The target is a peptidase inhibitor family I36 protein from Streptomyces.

Target sequence: MTSIKIRTFAVALATIGATTLTASSAQAAQQGYDCDTGYVCFYSGPNGTGTRCAWLVDDPDWQGGNIQCNAFSVPRSIYNMGVAGYPDHIAYYQETDYVNRKGCTAPGQYGNLAGTYSIRSHKWHRSC

Starting nanobody, numbered sequentially along the chain: EVQLVESGGGLVQAGGSLRLSCVASGINFDNILMAWYRQPPGNERDWVATIVLDITYYADSVKGRFTVSRDNAKNTLYLQMNSLEPEDTATYYCWDVRNNIWGQGTLVTVSS

Folding the sequences together gives this model.
């Protein structure tokens, strides 16, 4: 009998400067978060509301370059739909080129951000 | 139904090269979050590389030696492995991350 063991990533509670991040993707969908598998989604409003920006890859400058979305600079909520397929953690930064890290999420985490700082870049990592 | 089939494994001397292929059937490769993992004998499966759109990510242990690429017309993902070392001996798997489908694996043995 041949067993294939797949490493299961433990969901780590990450502090992102807002209310406690919790829950599975099913619970996030029930609360109104809409984010496709493999993406990280940021929202201009709380609780997954407002304009959504979604990324599959890193973005060193939300406001320039070959960006996917630059509709807002101060996100109010986040949903990390990264899956176990490294890298799957998202760090987000106040400045371009991954400078001044403001927070980090594990895959499956969602919740509100403080809304008191702009974000200019984000990067996928193997861990926070 | 989606299936992934790896091939290209075999026995190779240290310092040599191999190119692994992963052919997908029943899948749209335009949905392109794919990964390579490997399982050394008697050990857990370890991450090797990920490709997202045109962007690639590599484990530190393979960076500079391995290259992921794909051919969407052939629904094929490739892993070019250069400067192989005995520590690279493992069964290599491709993974369709968004559909959570694994291939059966292809064995790579690197002799010293």
């Amino acid at each position: 009998m041949t067993s294939i063991k797949i490493r299961t990533f433990a969901v780590a509670l990450a502090t992102i400067g807002a209310t406690t991040l919790t829950a599975s993707s099913a619970q996030a969908a029930q609360q109104g978060y809409d984010c496709d598998t493999g993406y990280v989604c940021f929202y201009s409003g709380p609780n997954g509301t407002g304009t959504r920006c979604a990324w599959l890859v890193d973005d060193p400058d939300w406001q320039g370059g070959n960006i996917q979305c630059n509709a807002f600079s101060v996100p109010r909520s986040i949903y990390n739909m990264g899956v176990a397929g490294y890298p799957d953690h998202i760090a987000y930064y106040q400045e371009t080129d991954y400078v001044n890290r403001k927070g980090c999420t594990a895959p499956g985490q969602y919740g509100n951000l403080a809304g008191t700082y702009s974000i200019r870049s984000h990067k996928w990592h193997r861990s926070c | 139904e989606v299936q992934l089939v790896e091939s290209g494994g075999g026995l190779v001397q240290a310092g040599g090269s191999l190119r692994l292929s992963c052919v997908a059937s029943g899948i749209n490769f335009d949905n392109i979050l794919m990964a390579w993992y490997r399982q050394p004998p008697g050990n857990e499966r370890d991450w090797v590389a990920t490709i997202v759109l045109d962007i690639t990510y590599y484990a530190d242990s393979v960076k500079g030696r391995f290259t992921v690429s794909r051919d969407n017309a052939k629904n094929t993902l490739y892993l070019q492995m250069n400067s192989l070392e005995p520590e690279d001996t493992a069964t290599y798997y491709c993974w369709d991350v968004r559909n959570n489908i694994w291939g059966q694996g292809t064995l790579v043995t690197v002799s010293s």

Every structure and binding outcome here is a computed prediction, with no experimental measurement behind it.

Which binds more strongly, the starting nanobody or a candidate with isoleucine 55 to valine and alanine 59 to aspartate, both in CDR2? The candidate is predicted to be stronger, and it becomes the baseline. Val55 rests against the target's Val57, just as isoleucine did. Ala59 had no lasting contact, whereas Asp59 forms a salt bridge with the target's Arg126. That charge pair is the likelier source of the gain, though the two substitutions arrive together.

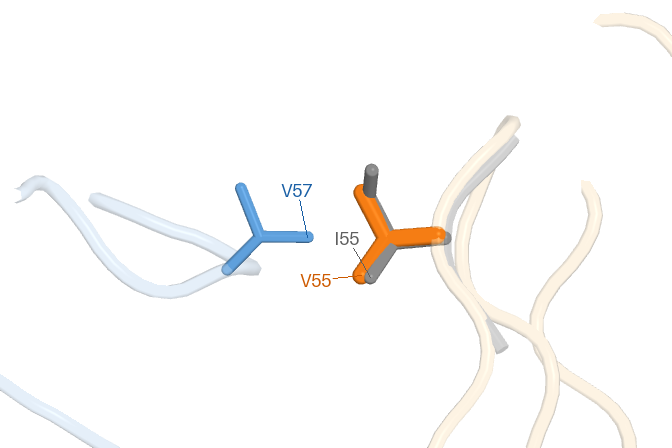
Isoleucine 55 to valine beside target Val57, with the old side chain gray, the new one orange and the target blue. These views use one predicted model apiece and draw its polar contacts as dashes; the text counts only contacts that most of the models share.

Suppose threonine 50 to leucine is introduced in CDR2: what happens to binding? It is predicted to weaken, so the baseline stands. Thr50 hydrogen-bonds to the backbone of the target's Tyr86, while the leucine candidate cannot be placed reliably on the target. Leucine is larger and has no hydroxyl, and either difference could matter.

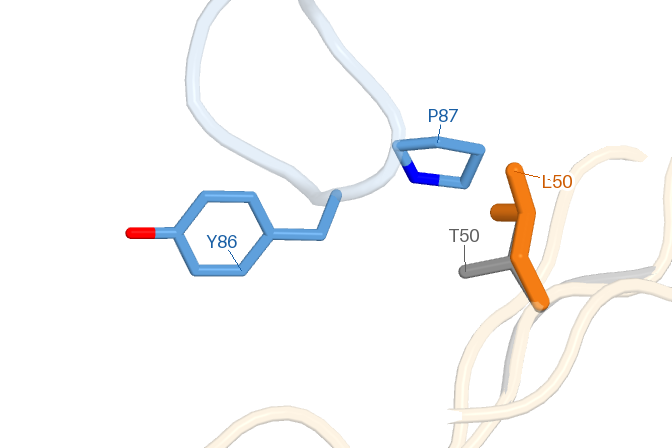
Threonine 50 to leucine, overlaid on the baseline pose near target Tyr86 and Pro87.

Would combining leucine 53 to alanine with aspartate 59 to alanine, both in CDR2, improve our binder? No, the prediction is a large setback. Leu53 lies against the target's Leu56, and Asp59 pairs with Arg126. The alanines strip away both a hydrophobic surface and a charge, and no dependable binding mode emerges. We cannot say how much each loss costs.

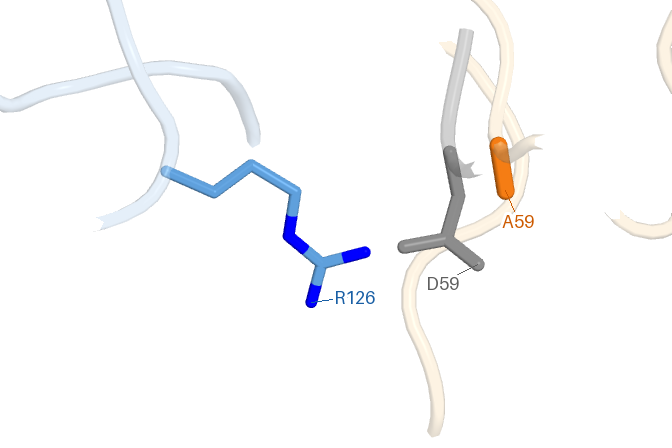
Aspartate 59 to alanine, shown with target Arg126.

Would valine 52 to phenylalanine, also in CDR2, count as affinity maturation? No, predicted affinity erodes sharply. Val52 nestles against the target's Leu56 and Val57, and with phenylalanine the arrangement of the complex becomes uncertain. Both side chains are hydrophobic, so the trouble is probably shape: a ring may not fit where a compact valine does.

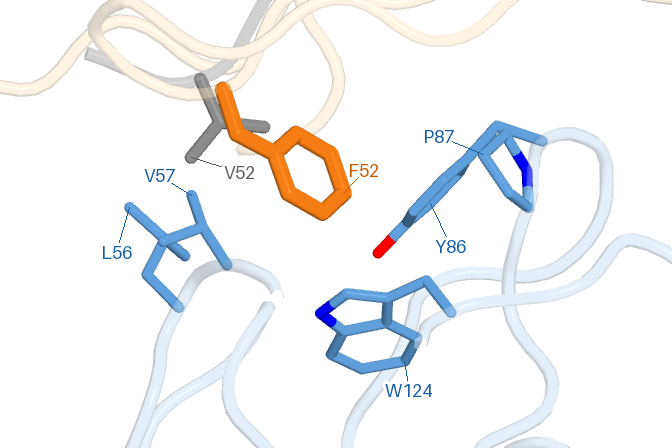
Valine 52 to phenylalanine among target Leu56, Val57, Tyr86, Pro87 and Trp124.

Should we consider tyrosine 57 to phenylalanine, in CDR2, a downgrade? Yes, and a severe one by prediction. The binder's Tyr57 hydrogen-bonds to both the side chain and the backbone of the target's Asp58, and presses against Asp58, Pro87 and Trp124. Phenylalanine keeps the ring, yet the candidate finds no convincing placement. Only the hydroxyl has gone, which suggests that its hydrogen bonds help anchor the interface.

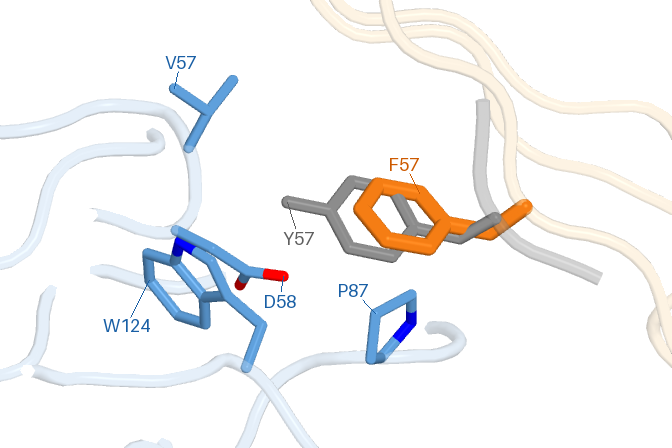
Tyrosine 57 to phenylalanine near target Val57, Asp58, Pro87 and Trp124.

Would valine 97 to tyrosine, in CDR3, leave the nanobody binding any differently? Yes, it is expected to bind more strongly, and we carry the substitution forward. In the baseline, Val97 has no consistent partner. Tyr97 reaches the target's Thr37 and Ala84, and the binder shifts its position. The longer side chain plausibly spans a gap that valine leaves open, although the repositioning may also contribute.

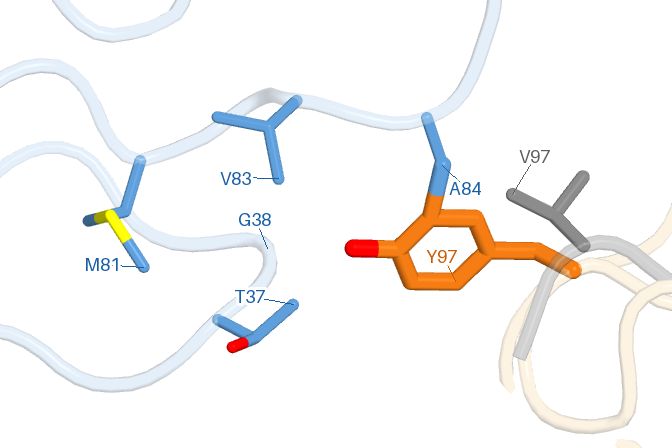
Valine 97 to tyrosine near target Thr37, Val83 and Ala84, with the earlier binder overlaid on the new pose.

How does leucine 33 to arginine, in CDR1, rank against the baseline? It comes out stronger in the prediction and becomes the new baseline. Leu33 made no sustained contact, and Arg33 only grazes the target's Gly38 and Leu56, while the binder's Tyr97 loses its hold on Thr37. Arginine offers reach and hydrogen-bond donors, but these faint contacts do not explain the gain.

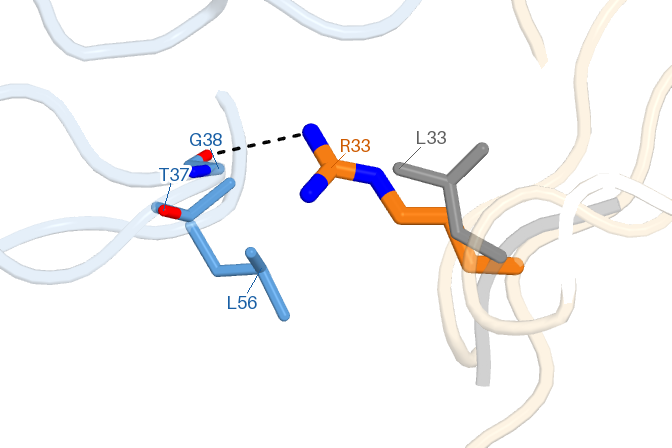
Leucine 33 to arginine, shown with target Thr37, Gly38 and Leu56.

What if we introduce leucine 53 to glycine together with tyrosine 57 to phenylalanine? Modelled binding weakens greatly. The side chain that met the target's Leu56 is gone, as is the hydroxyl that engaged Asp58, and the complex is left poorly defined. Phe57 was already very damaging alone, so we learn little about glycine at 53.

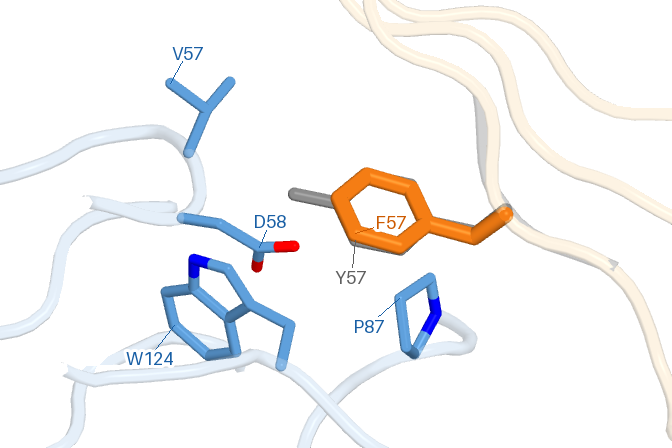
Tyrosine 57 to phenylalanine, overlaid on the baseline pose near target Asp58, Pro87 and Trp124.

Would we gain by adopting asparagine 28 to threonine in CDR1 along with aspartate 54 to threonine in CDR2? Yes, an improvement is predicted, and both substitutions join the baseline. Neither position holds a contact with the target before or after, though the binder's Tyr97 regains Thr37. An indirect effect on loop shape or charge is possible, but direct contacts give no explanation, and neither threonine can take the credit alone.

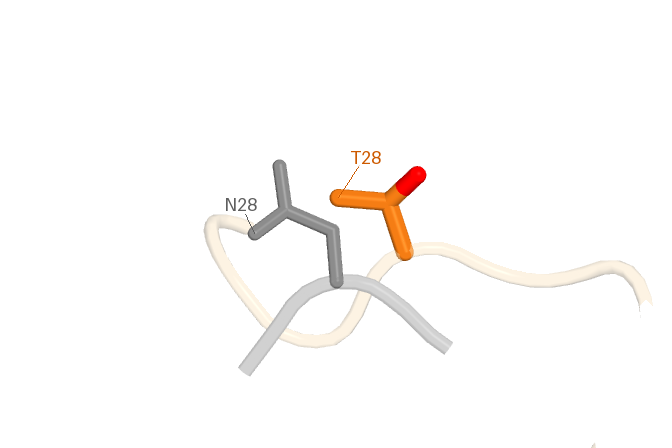
Asparagine 28 to threonine, with no target residue close enough to be drawn.

Does threonine 50 to arginine mature affinity? No, computed affinity falls steeply. In this baseline, Thr50 both bonds to the backbone of the target's Tyr86 and sits against Pro87. With arginine, no trustworthy pose is found. Arginine has hydrogen-bond donors to spare, but they lie at the end of a long, charged side chain that probably cannot fit so close to the target's backbone.

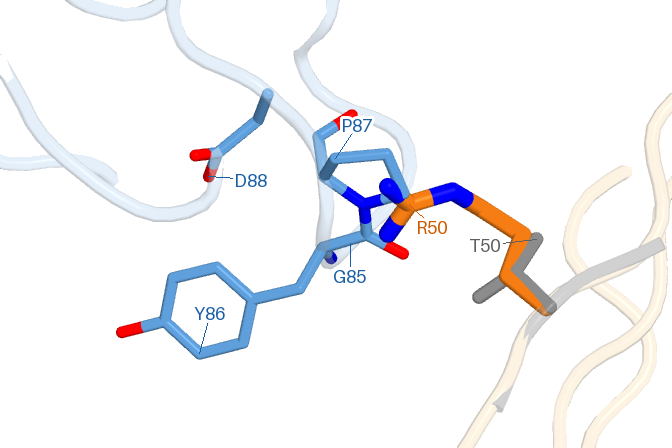
Threonine 50 to arginine, overlaid on the baseline pose near target Gly85, Tyr86, Pro87 and Asp88.

Is a candidate with threonine 50 to histidine and valine 52 to asparagine a downgrade? Yes, it is predicted to bind far more weakly. Histidine puts a ring where threonine met the target's Tyr86 and Pro87, and asparagine puts a polar amide where valine met Leu56 and Val57. The binder has no clear placement, and either mismatch could be responsible.

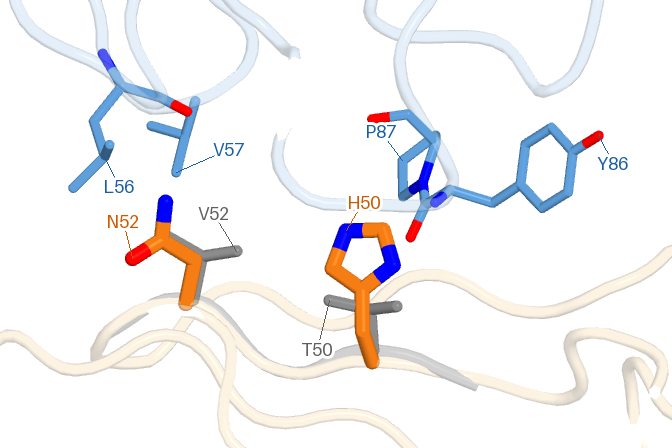
Threonine 50 to histidine and valine 52 to asparagine, overlaid on the baseline pose near target Leu56, Val57, Tyr86 and Pro87.

Would aspartate 59 to glutamate make any difference to binding? Essentially none is predicted, so we keep aspartate. The salt bridge from Asp59 to the target's Arg126 gives way to a glancing contact from Glu59. Perhaps a negative charge nearby is enough, without exact pairing geometry.

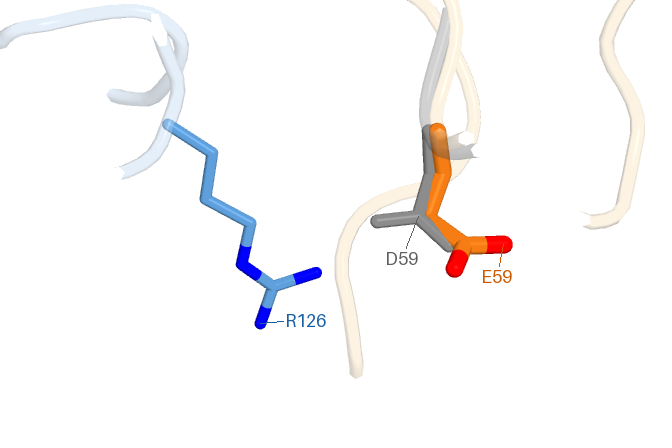
Aspartate 59 to glutamate beside target Arg126.

Which ranks higher, the baseline or a candidate with aspartate 59 to threonine and, in CDR3, tryptophan 95 to alanine? The baseline is predicted to bind much more strongly. Thr59 keeps a hydrogen bond to the target's Arg126 in place of the salt bridge, but Ala95 loses the contact that tryptophan made with Ala84 and Gly85.

The binder also moves. Its Arg33 gains a hydrogen bond to the backbone of the target's Tyr86, while its Tyr57 loses the backbone bond to Asp58 and its Tyr97 leaves Thr37. Removing the broad tryptophan ring may unseat the interface, though the lost charge could share the blame.

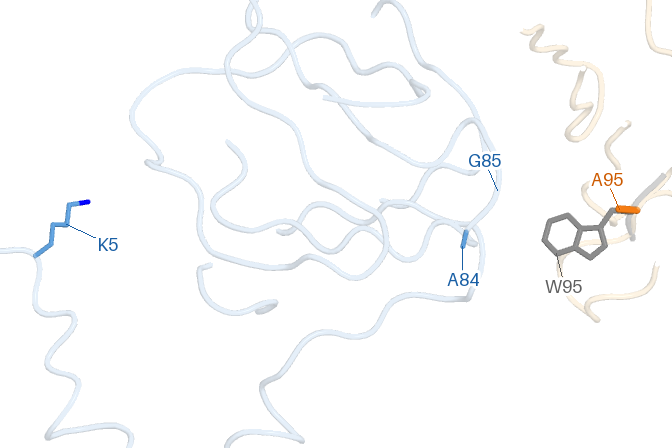
Tryptophan 95 to alanine, shown with target Lys5, Ala84 and Gly85.

Suppose we change tyrosine 57 to proline: what becomes of binding? It is expected to weaken drastically. Proline has neither the hydroxyl for the target's Asp58 nor the aromatic surface for Pro87 and Trp124, and it may distort the binder's backbone as well. No credible docked arrangement remains.

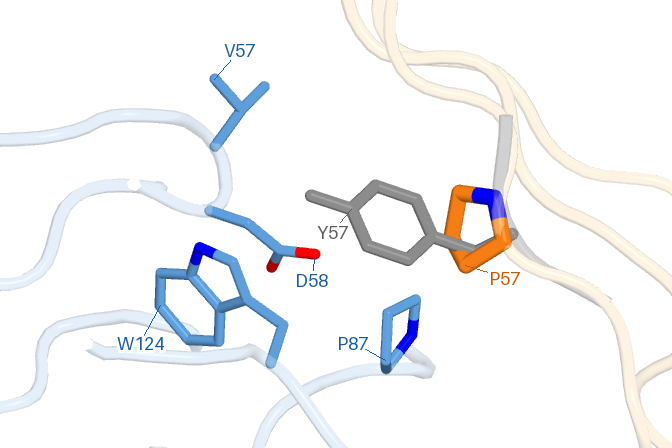
Tyrosine 57 to proline, overlaid on the baseline pose near target Asp58, Pro87 and Trp124.

Would swapping the baseline for an arginine 33 to lysine candidate be an improvement? No, it is a predicted setback. By now Arg33 lies against the target's Ala84 and hydrogen-bonds to the backbone of Pro87. Lys33 bonds to the backbone at Gly85 and Pro87 but gives up Ala84. Since the charge is the same, arginine's flat guanidinium group may simply fit this surface better.

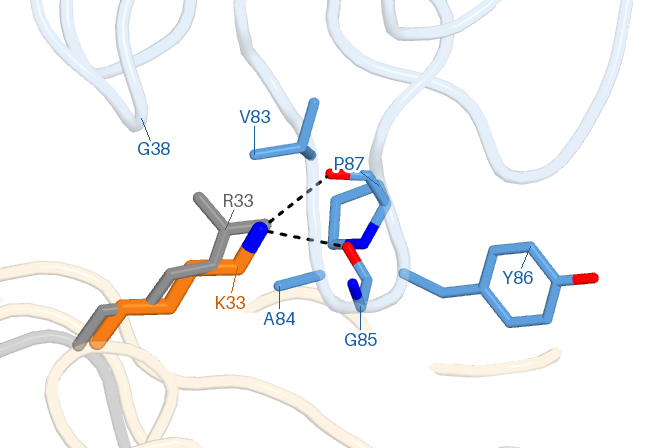
Arginine 33 to lysine near target Ala84, Gly85, Tyr86 and Pro87.

Could threonine 50 to phenylalanine be called affinity-maturing? No, the modelled affinity drops a long way. A ring might seem a natural partner for the target's Tyr86 and Pro87, but it cannot supply threonine's hydrogen bond, and the pose becomes unreliable. Leucine, arginine and phenylalanine have each lost ground here alone, which points to a site with little spare room.

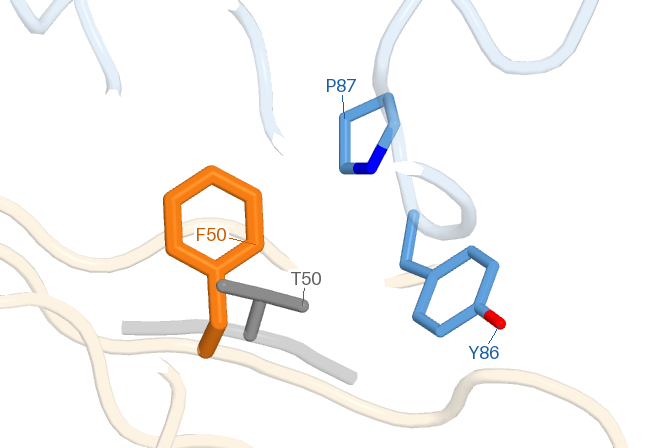
Threonine 50 to phenylalanine beside target Tyr86 and Pro87.

Should leucine 53 to arginine, paired with tyrosine 57 to leucine, be considered a downgrade? Yes, the predicted loss is large. Arginine brings a charge to the position that touched the target's hydrophobic Leu56, while leucine at 57 cannot reproduce tyrosine's hydrogen bonds to Asp58. The candidate settles into no definite pose, and the missing tyrosine could be enough to account for that.

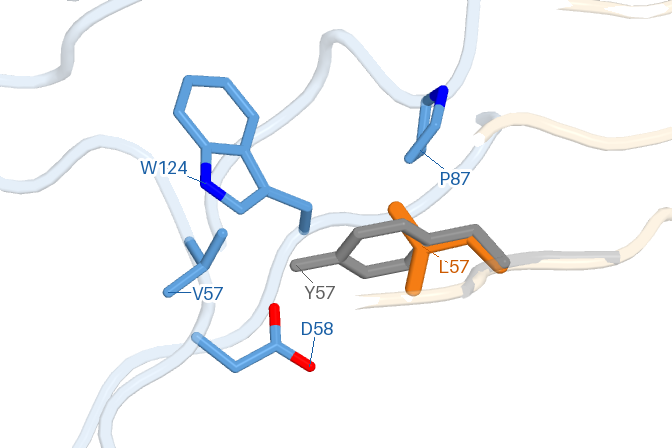
Tyrosine 57 to leucine, overlaid on the baseline pose near target Asp58, Pro87 and Trp124.

Would threonine 50 to serine with tyrosine 57 to valine alter binding? Yes, it is predicted to be far weaker. Serine retains a hydroxyl that might still reach the backbone of the target's Tyr86, but valine gives up the ring and hydroxyl that engaged Asp58, Pro87 and Trp124. Where the binder sits is again uncertain. With Tyr57 gone, we cannot judge serine on its own.

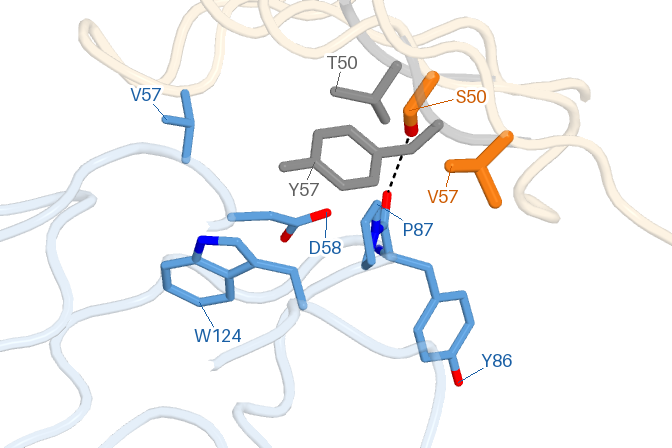
Threonine 50 to serine and tyrosine 57 to valine near target Asp58, Tyr86, Pro87 and Trp124.

The best design overall therefore carries Thr28, Arg33, Thr54, Val55, Asp59 and Tyr97. It is predicted to bind far more strongly than the starting nanobody, through a confidently modelled interface.

Its sequence is: EVQLVESGGGLVQAGGSLRLSCVASGITFDNIRMAWYRQPPGNERDWVATIVLTVTYYDDSVKGRFTVSRDNAKNTLYLQMNSLEPEDTATYYCWDYRNNIWGQGTLVTVSS

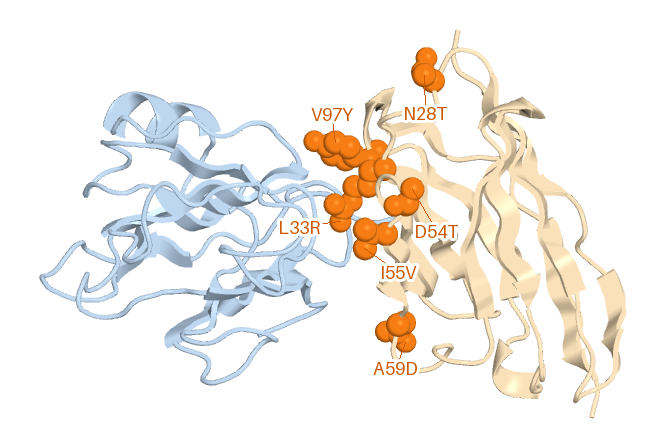
The whole final complex, with the target pale blue, the binder pale orange and the side chains that differ from the start as orange spheres.

So what does this target want from a binder? The predictions favor a close fit to its loop from Ala84 to Pro87, with hydrogen bonds to the exposed backbone. On the binder, that means a small hydroxyl-bearing threonine at 50, arginine in preference to lysine or leucine at 33, and aromatic side chains at 95 and 97, the latter also reaching the target's Thr37. The framework's Tyr37 and Trp47 add backbone bonds to the target's Tyr86, though neither was varied.

Beside that loop, the predictions favor tyrosine at binder position 57, with its hydroxyl on the target's Asp58 and its ring against Pro87 and Trp124. The binder's Val52, Leu53 and Val55 give modestly sized hydrophobic cover to the target's Leu56 and Val57. The target's Arg126 appears to suit either acidic residue at 59, and it also pairs with the framework's Asp46.

The clearest things to avoid, by these predictions, are bulk at 50, a large ring at 52 and the loss of Tyr57, even of its hydroxyl alone. Leu53 and Trp95 also look worth keeping, although each was only ever replaced alongside another residue.